Biochemist: The target is a META domain-containing protein from an unclassified Sulfurovum: MLNKKSLIATLLVSLCTSSLSAQTKSVDLDDLHGNWHLRTMDGKDVRKARAILDFDAKNMKLNGFDGCNRMSSELKTNNETLKSTKLAATRMGCRQSIHSYVRKRLHRTVKEGFTVTEATQNGIEGILVKSSKHELFFKWMSS

The starting nanobody, numbered sequentially, is: QVQLQESGGGLVQAGGSLRLSCAASGNIDSPLRMGWYRQAPGKEREFVAAISRGGRTEYADSVKGRFTISRDNAKNTVYLQMNSLKPEDTAVYYCASGTGYYWGQGTQVTVSS

This is the structural model for those sequences.
Amino acid sequence: MLNKKSLIATLLVSLCTSSLSAQTKSVDLDDLHGNWHLRTMDGKDVRKARAILDFDAKNMKLNGFDGCNRMSSELKTNNETLKSTKLAATRMGCRQSIHSYVRKRLHRTVKEGFTVTEATQNGIEGILVKSSKHELFFKWMSS
Amino acid sequence: QVQLQESGGGLVQAGGSLRLSCAASGNIDSPLRMGWYRQAPGKEREFVAAISRGGRTEYADSVKGRFTISRDNAKNTVYLQMNSLKPEDTAVYYCASGTGYYWGQGTQVTVSS
């Protein structure tokens, strides 16, 4: 009979985070102004969709390219939460592909409301746009 | 590949001043926030100051009114002007990105009485 001596070696190796101030600090709206390329969505590389968010902090607008179509919207803020209202997009065809996958989820994200924090992914400094359902990482576009 | 390089450390008498610089190089576009941290022997690394890309600043209480952080986004360089230095300011000063992912090698600041 093989022994089932439960030697409880539950090693609670607490993962010491070495990152002292790697805090998820909310990004001020004025620092968001400009264009941001979508790189990952829910951990998936979606760069091929070429989606862009364009924050216009002065005019309170959120525009961009949703992977298929240009989009425009009005930007609202409530504390640290941002949200698109009156979202409109052009109506070019959208192939079933990474482009339509991104468009659907990007629209959902910005319409439902999101927060923005600094983040680094694979050595790339950027922002994490996070809603209740989706997590999107963007890199700054130098104009 | 991003590198942060501090400079400007040294030995200074109490009451004196130093200006630290942190130059960022490599594939880094103007980070949203940059900051200064310090670590004295036998102590934990502590926050000193931070500045956003838009110029908003934040200071530890122990340095408010004596230290000033600034940045030049065109040069990807952050500065720490340290005035009215005290012996307790003696530490290795580190430049870091706001996420804490990139760190410089550190520059020694020694304030003698």

Structural biologist: All structures and binding outcomes here are computed, not measured.

Biochemist: Give a verdict on R53K in the binder's CDR2: tighter, looser or the same?

Structural biologist: Looser, by prediction. Arginine hydrogen-bonds to the backbone of target D31 and rests against target W140. Lysine keeps the charge but holds no steady contact, and the pose shifts, so arginine's broad, flat tip probably matters.

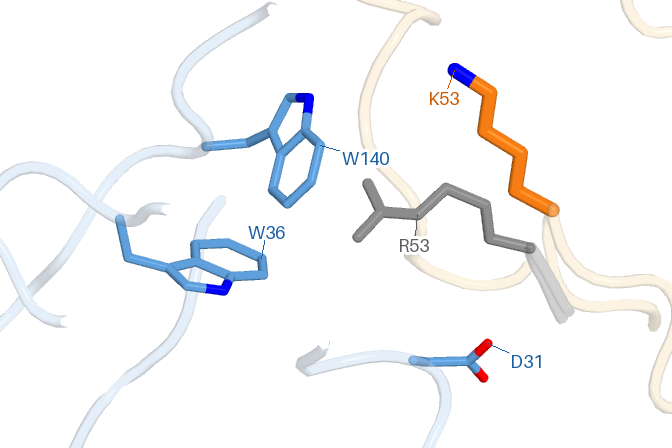
R53K near target D31, W36 and W140, with the old side chain gray, the new one orange and target residues blue. The close-ups each come from a single predicted structure, whose polar contacts are dashed; some don't hold up in repeat predictions, and the text doesn't count them.

Biochemist: Is I28Y with R33Y, both in CDR1, better or worse than the parent, still our starting design?

Structural biologist: Worse, as modelled. Position 28 goes from packing against target E125 to grazing it. Tyrosine 33 keeps the contact with target E118 but loses target K25. Removing a positive charge near that lysine might seem helpful, but the pair brings no net benefit.

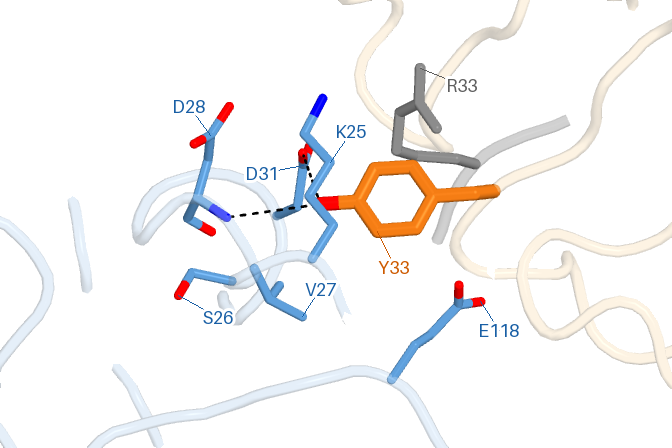
R33Y with target K25, D28, D31 and E118.

Biochemist: Does T99H, in CDR3, make a better binder?

Structural biologist: No, a far poorer one is predicted, with no reliable placement on the target. Threonine fits against target E118 and A119 and hydrogen-bonds to T120 and E125. A histidine ring is probably too bulky there.

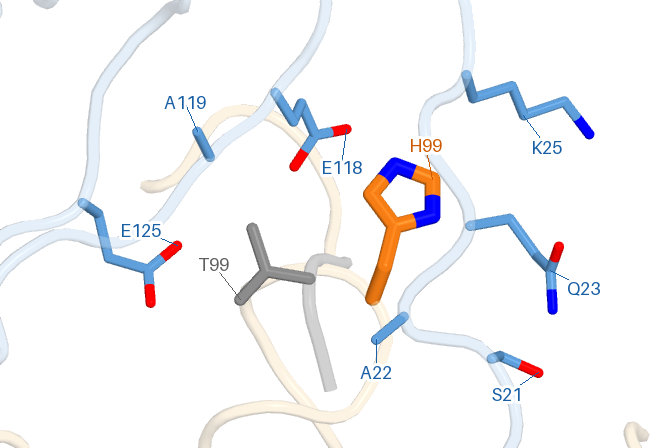
T99H laid onto the parent's pose, near target K25, E118, A119 and E125.

Biochemist: Would D29G in CDR1 with S97T in CDR3 hurt the grip?

Structural biologist: No, it should improve it, and this mutant becomes the parent. Position 29 gives up packing on target W140, while threonine 97 packs and hydrogen-bonds with target E125, which serine only brushed. In the shifted pose, binder I28 and S30 bond backbone to backbone with that glutamate. Glycine may help the loop settle, but neither replacement is tested alone.

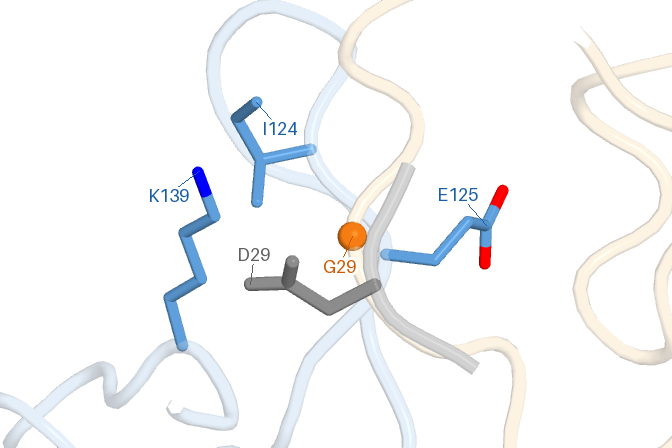
D29G near target I124, E125 and K139, with the old binder laid onto the new pose.

Biochemist: With T99S and Y102N in CDR3, would binding stay the same?

Structural biologist: No, it is predicted to fall sharply. Serine keeps threonine's hydrogen bonds but loses its packing on target E118, A119 and E125. Asparagine bonds to target E125 but gives up tyrosine's packing and its bond to the target G123 backbone. Polar contacts alone seem insufficient here.

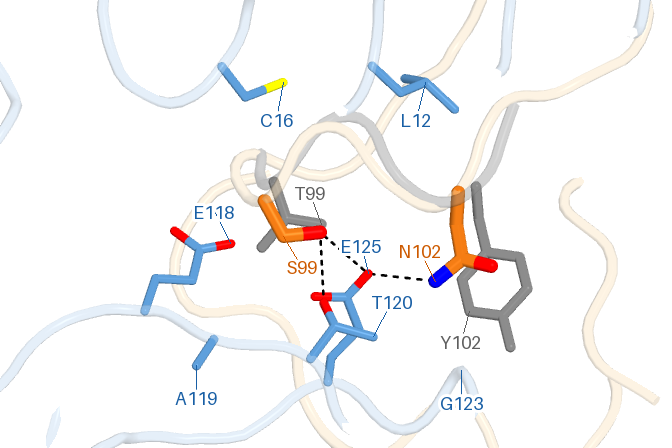
T99S and Y102N with target E118, A119, T120, G123 and E125.

Biochemist: What would you anticipate from G54P in CDR2?

Structural biologist: A predicted improvement, making it the new parent. Glycine's backbone hydrogen bond to target D31 gives way to proline packing, and binder S52 now packs there too. The pose shifts and some CDR1 contacts go, but a stiffer, snugger CDR2 may outweigh that.

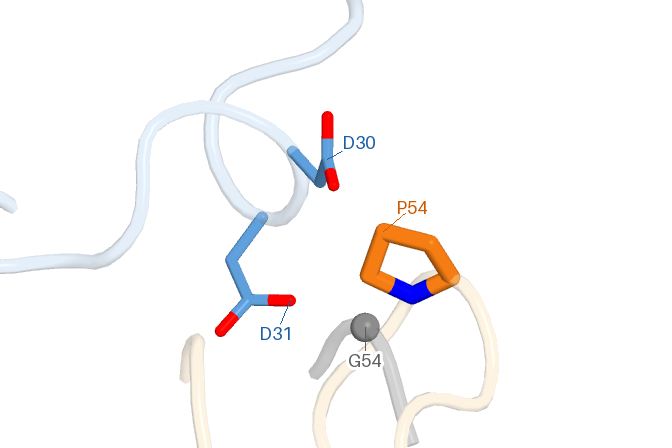
G54P beside target D30 and D31.

Biochemist: Your verdict on R56G, also in CDR2?

Structural biologist: Much looser, as computed. Arginine forms salt bridges with target D28 and D31. Without it the binder adopts a different pose, with glycine's backbone bonding to target E125. Those bridges probably anchor CDR2 on the acidic patch.

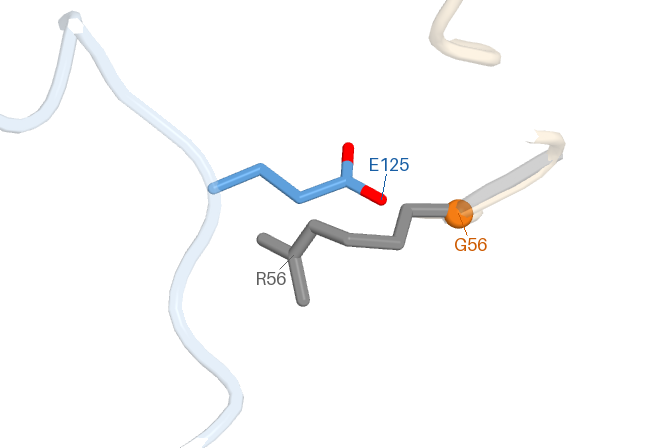
R56G and target E125, with the old binder laid onto the new pose.

Biochemist: Is S52I in CDR2 with G98P in CDR3 better, worse or the same?

Structural biologist: Far worse by prediction, and no pose is trustworthy. In the parent, S52 hydrogen-bonds to target D31 and G98 skims target E118. Isoleucine could crowd its site, or proline could distort CDR3; this mutant cannot tell us which.

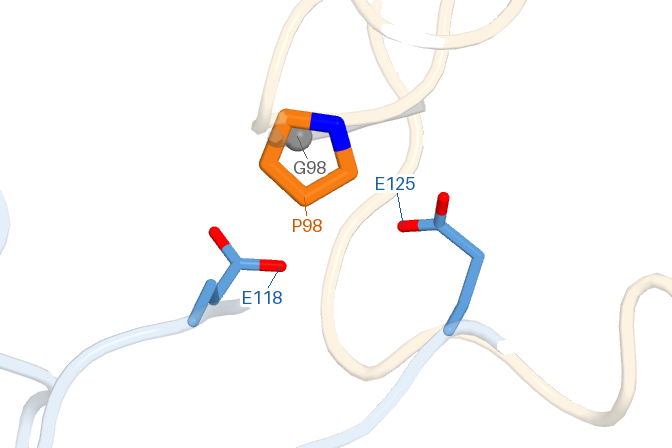
G98P laid onto the parent's pose, near target E118 and E125.

Biochemist: Does S30F in CDR1 with R56F beat the parent?

Structural biologist: No, it is modelled as much poorer. Phenylalanine 30 still lies against target W140 and adds a backbone bond to target E125. Phenylalanine 56 loses both salt bridges and scarcely reaches target D30. That loss is the likelier cause, given R56G.

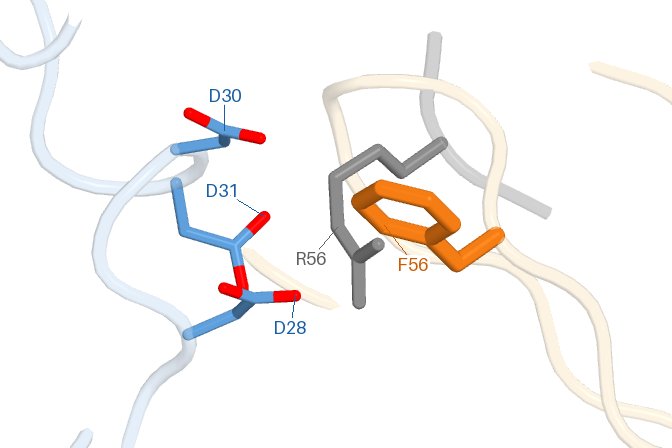
R56F with target D28, D30 and D31.

Biochemist: Would G98H weaken the hold?

Structural biologist: No, binding should hold steady, so the parent stays. Histidine packs on target E118, which glycine hardly met, and hydrogen-bonds to the target T24 backbone. Binder R33 also gains a salt bridge to target E118. The contacts don't explain why no gain follows.

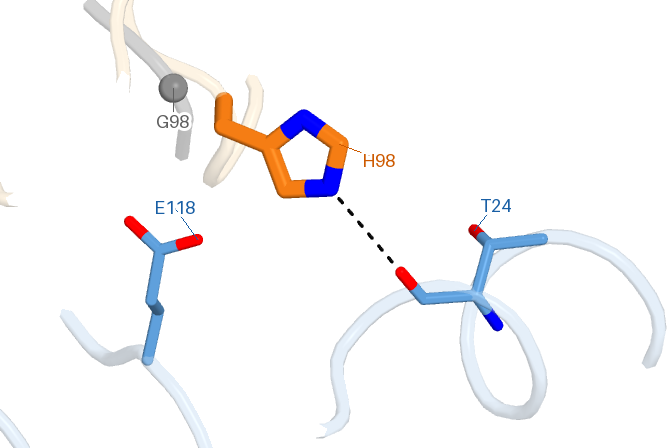
G98H with target T24 and E118.

Biochemist: Would binding be unchanged with P31F in CDR1 and S52D?

Structural biologist: No, a steep drop is predicted, with no dependable pose. Binder P31 normally sits against target E125, where phenylalanine may not fit. Aspartate 52 would face target D31, inviting repulsion. Either could be responsible.

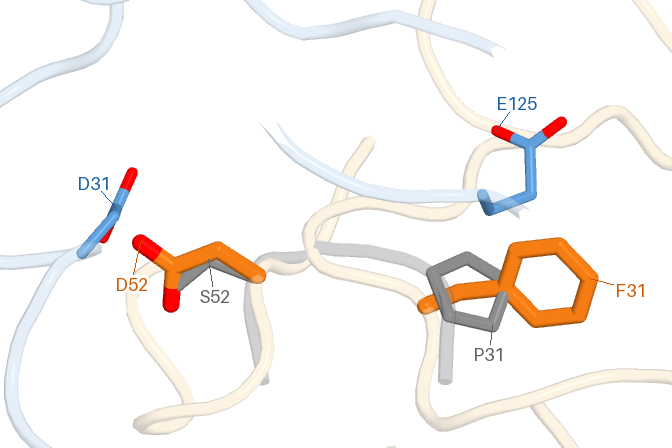
S52D and P31F laid onto the parent's pose, near target D31 and E125.

Biochemist: What do you expect from P54R with Y101F in CDR3?

Structural biologist: A decline, as modelled, even though arginine adds a salt bridge to target D30 and touches target H33. Binder L32 and S52 stop packing on target D31, while phenylalanine meets target T120 as tyrosine did. Losing proline's fit may cost more than the new bridge repays.

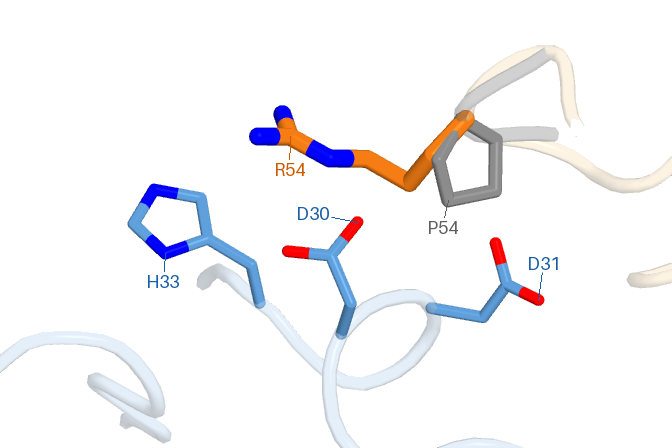
P54R near target D30, D31 and H33, with the old binder laid onto the new pose.

Biochemist: And G98H with Y101T: tighter, looser or the same?

Structural biologist: Tighter, by prediction, and both are carried forward. Histidine again reaches the target T24 backbone and now also hydrogen-bonds to target E118, which binder R33 bridges. Threonine keeps tyrosine's packing on target T120 and adds a hydrogen bond. Since G98H alone was neutral, Y101T seems to tip the balance, possibly in cooperation with it.

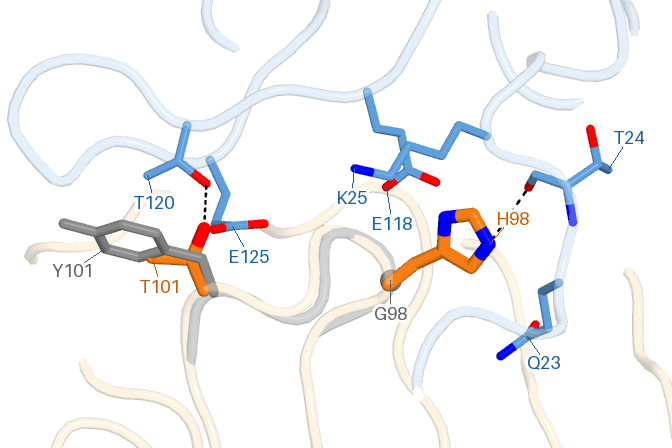
G98H and Y101T near target T24, E118 and T120, with the old binder laid onto the new pose.

Biochemist: How does P54Y with H98G compare with that parent?

Structural biologist: It is predicted to be far worse. Tyrosine lies against target H33 instead of D31. Glycine surrenders histidine's hydrogen bonds, and binder R33 loses its salt bridge to target E118. Two contact patches suffer together, so the blame cannot be divided.

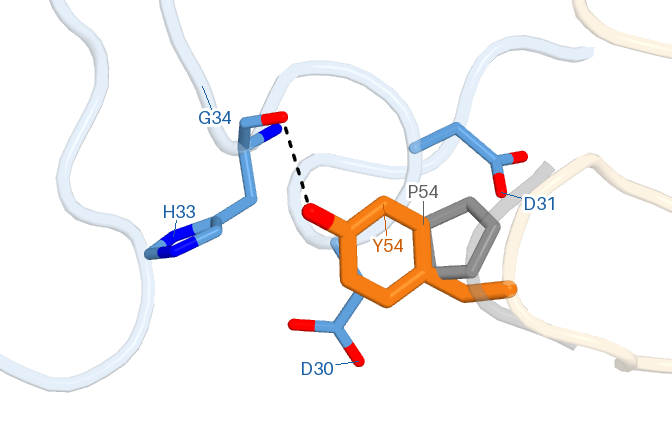
P54Y with target D30, D31, H33 and G34.

Biochemist: Is the S52A mutant a better binder?

Structural biologist: No, they are on par in the predictions, and serine stays. Alanine loses the hydrogen bond to target D31 but still packs there, suggesting that small size matters more than the hydroxyl.

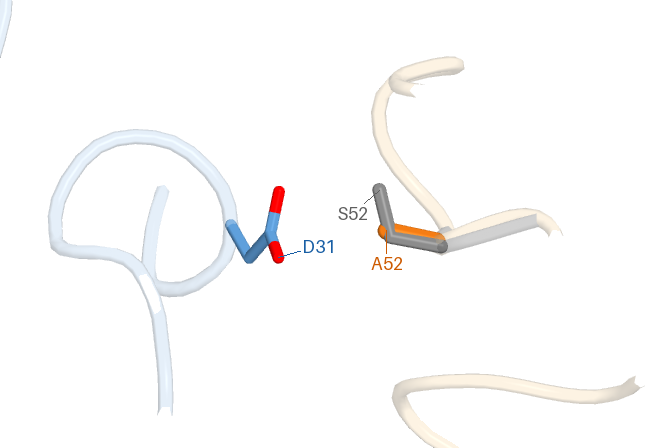
S52A beside target D31.

Biochemist: Would P54S with Y102W hurt the grip?

Structural biologist: Yes, it should weaken it. Serine adds hydrogen bonds to target D31, but binder S52 stops packing there, as in every mutant that removes this proline. Tryptophan reproduces tyrosine's contacts with target G123 and E125. I suspect the missing proline, though it isn't isolated here.

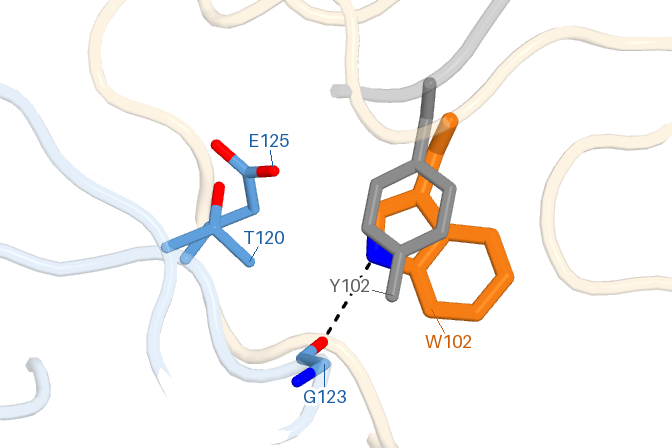
Y102W with target T120, G123 and E125.

Biochemist: Which design comes out best overall?

Structural biologist: The one carrying D29G, G54P, S97T, G98H and Y101T, predicted to bind far better than the start, with a confidently modelled interface: QVQLQESGGGLVQAGGSLRLSCAASGNIGSPLRMGWYRQAPGKEREFVAAISRPGRTEYADSVKGRFTISRDNAKNTVYLQMNSLKPEDTAVYYCATHTGTYWGQGTQVTVSS

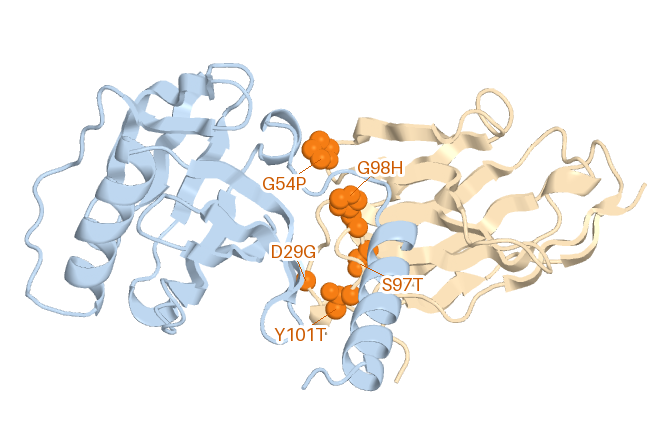
The final complex, target pale blue and binder pale orange, with side chains that differ from the start as orange spheres.

Biochemist: So what does this target want from a binder?

Structural biologist: The predictions favor two close-fitting patches. Around target D28 and D31, they favor arginine at binder position 56 for salt bridging, proline at 54 and a small residue at 52, with R53 against target W140. Along the target's stretch from E118 to E125, they favor side chains that both pack and hydrogen-bond: threonines at 99 and 101, histidine at 98 and tyrosine at 102, supported by T97 and by R33's salt bridge. Binder L32 spans both patches, and I28 pairs with the target E125 backbone.

They disfavor lysine at 53, removing the charge at 56 and histidine at 99. Less certainly, since those replacements came in pairs, they disfavor bulk or negative charge at 52 and trading away proline 54, even for extra polar contacts.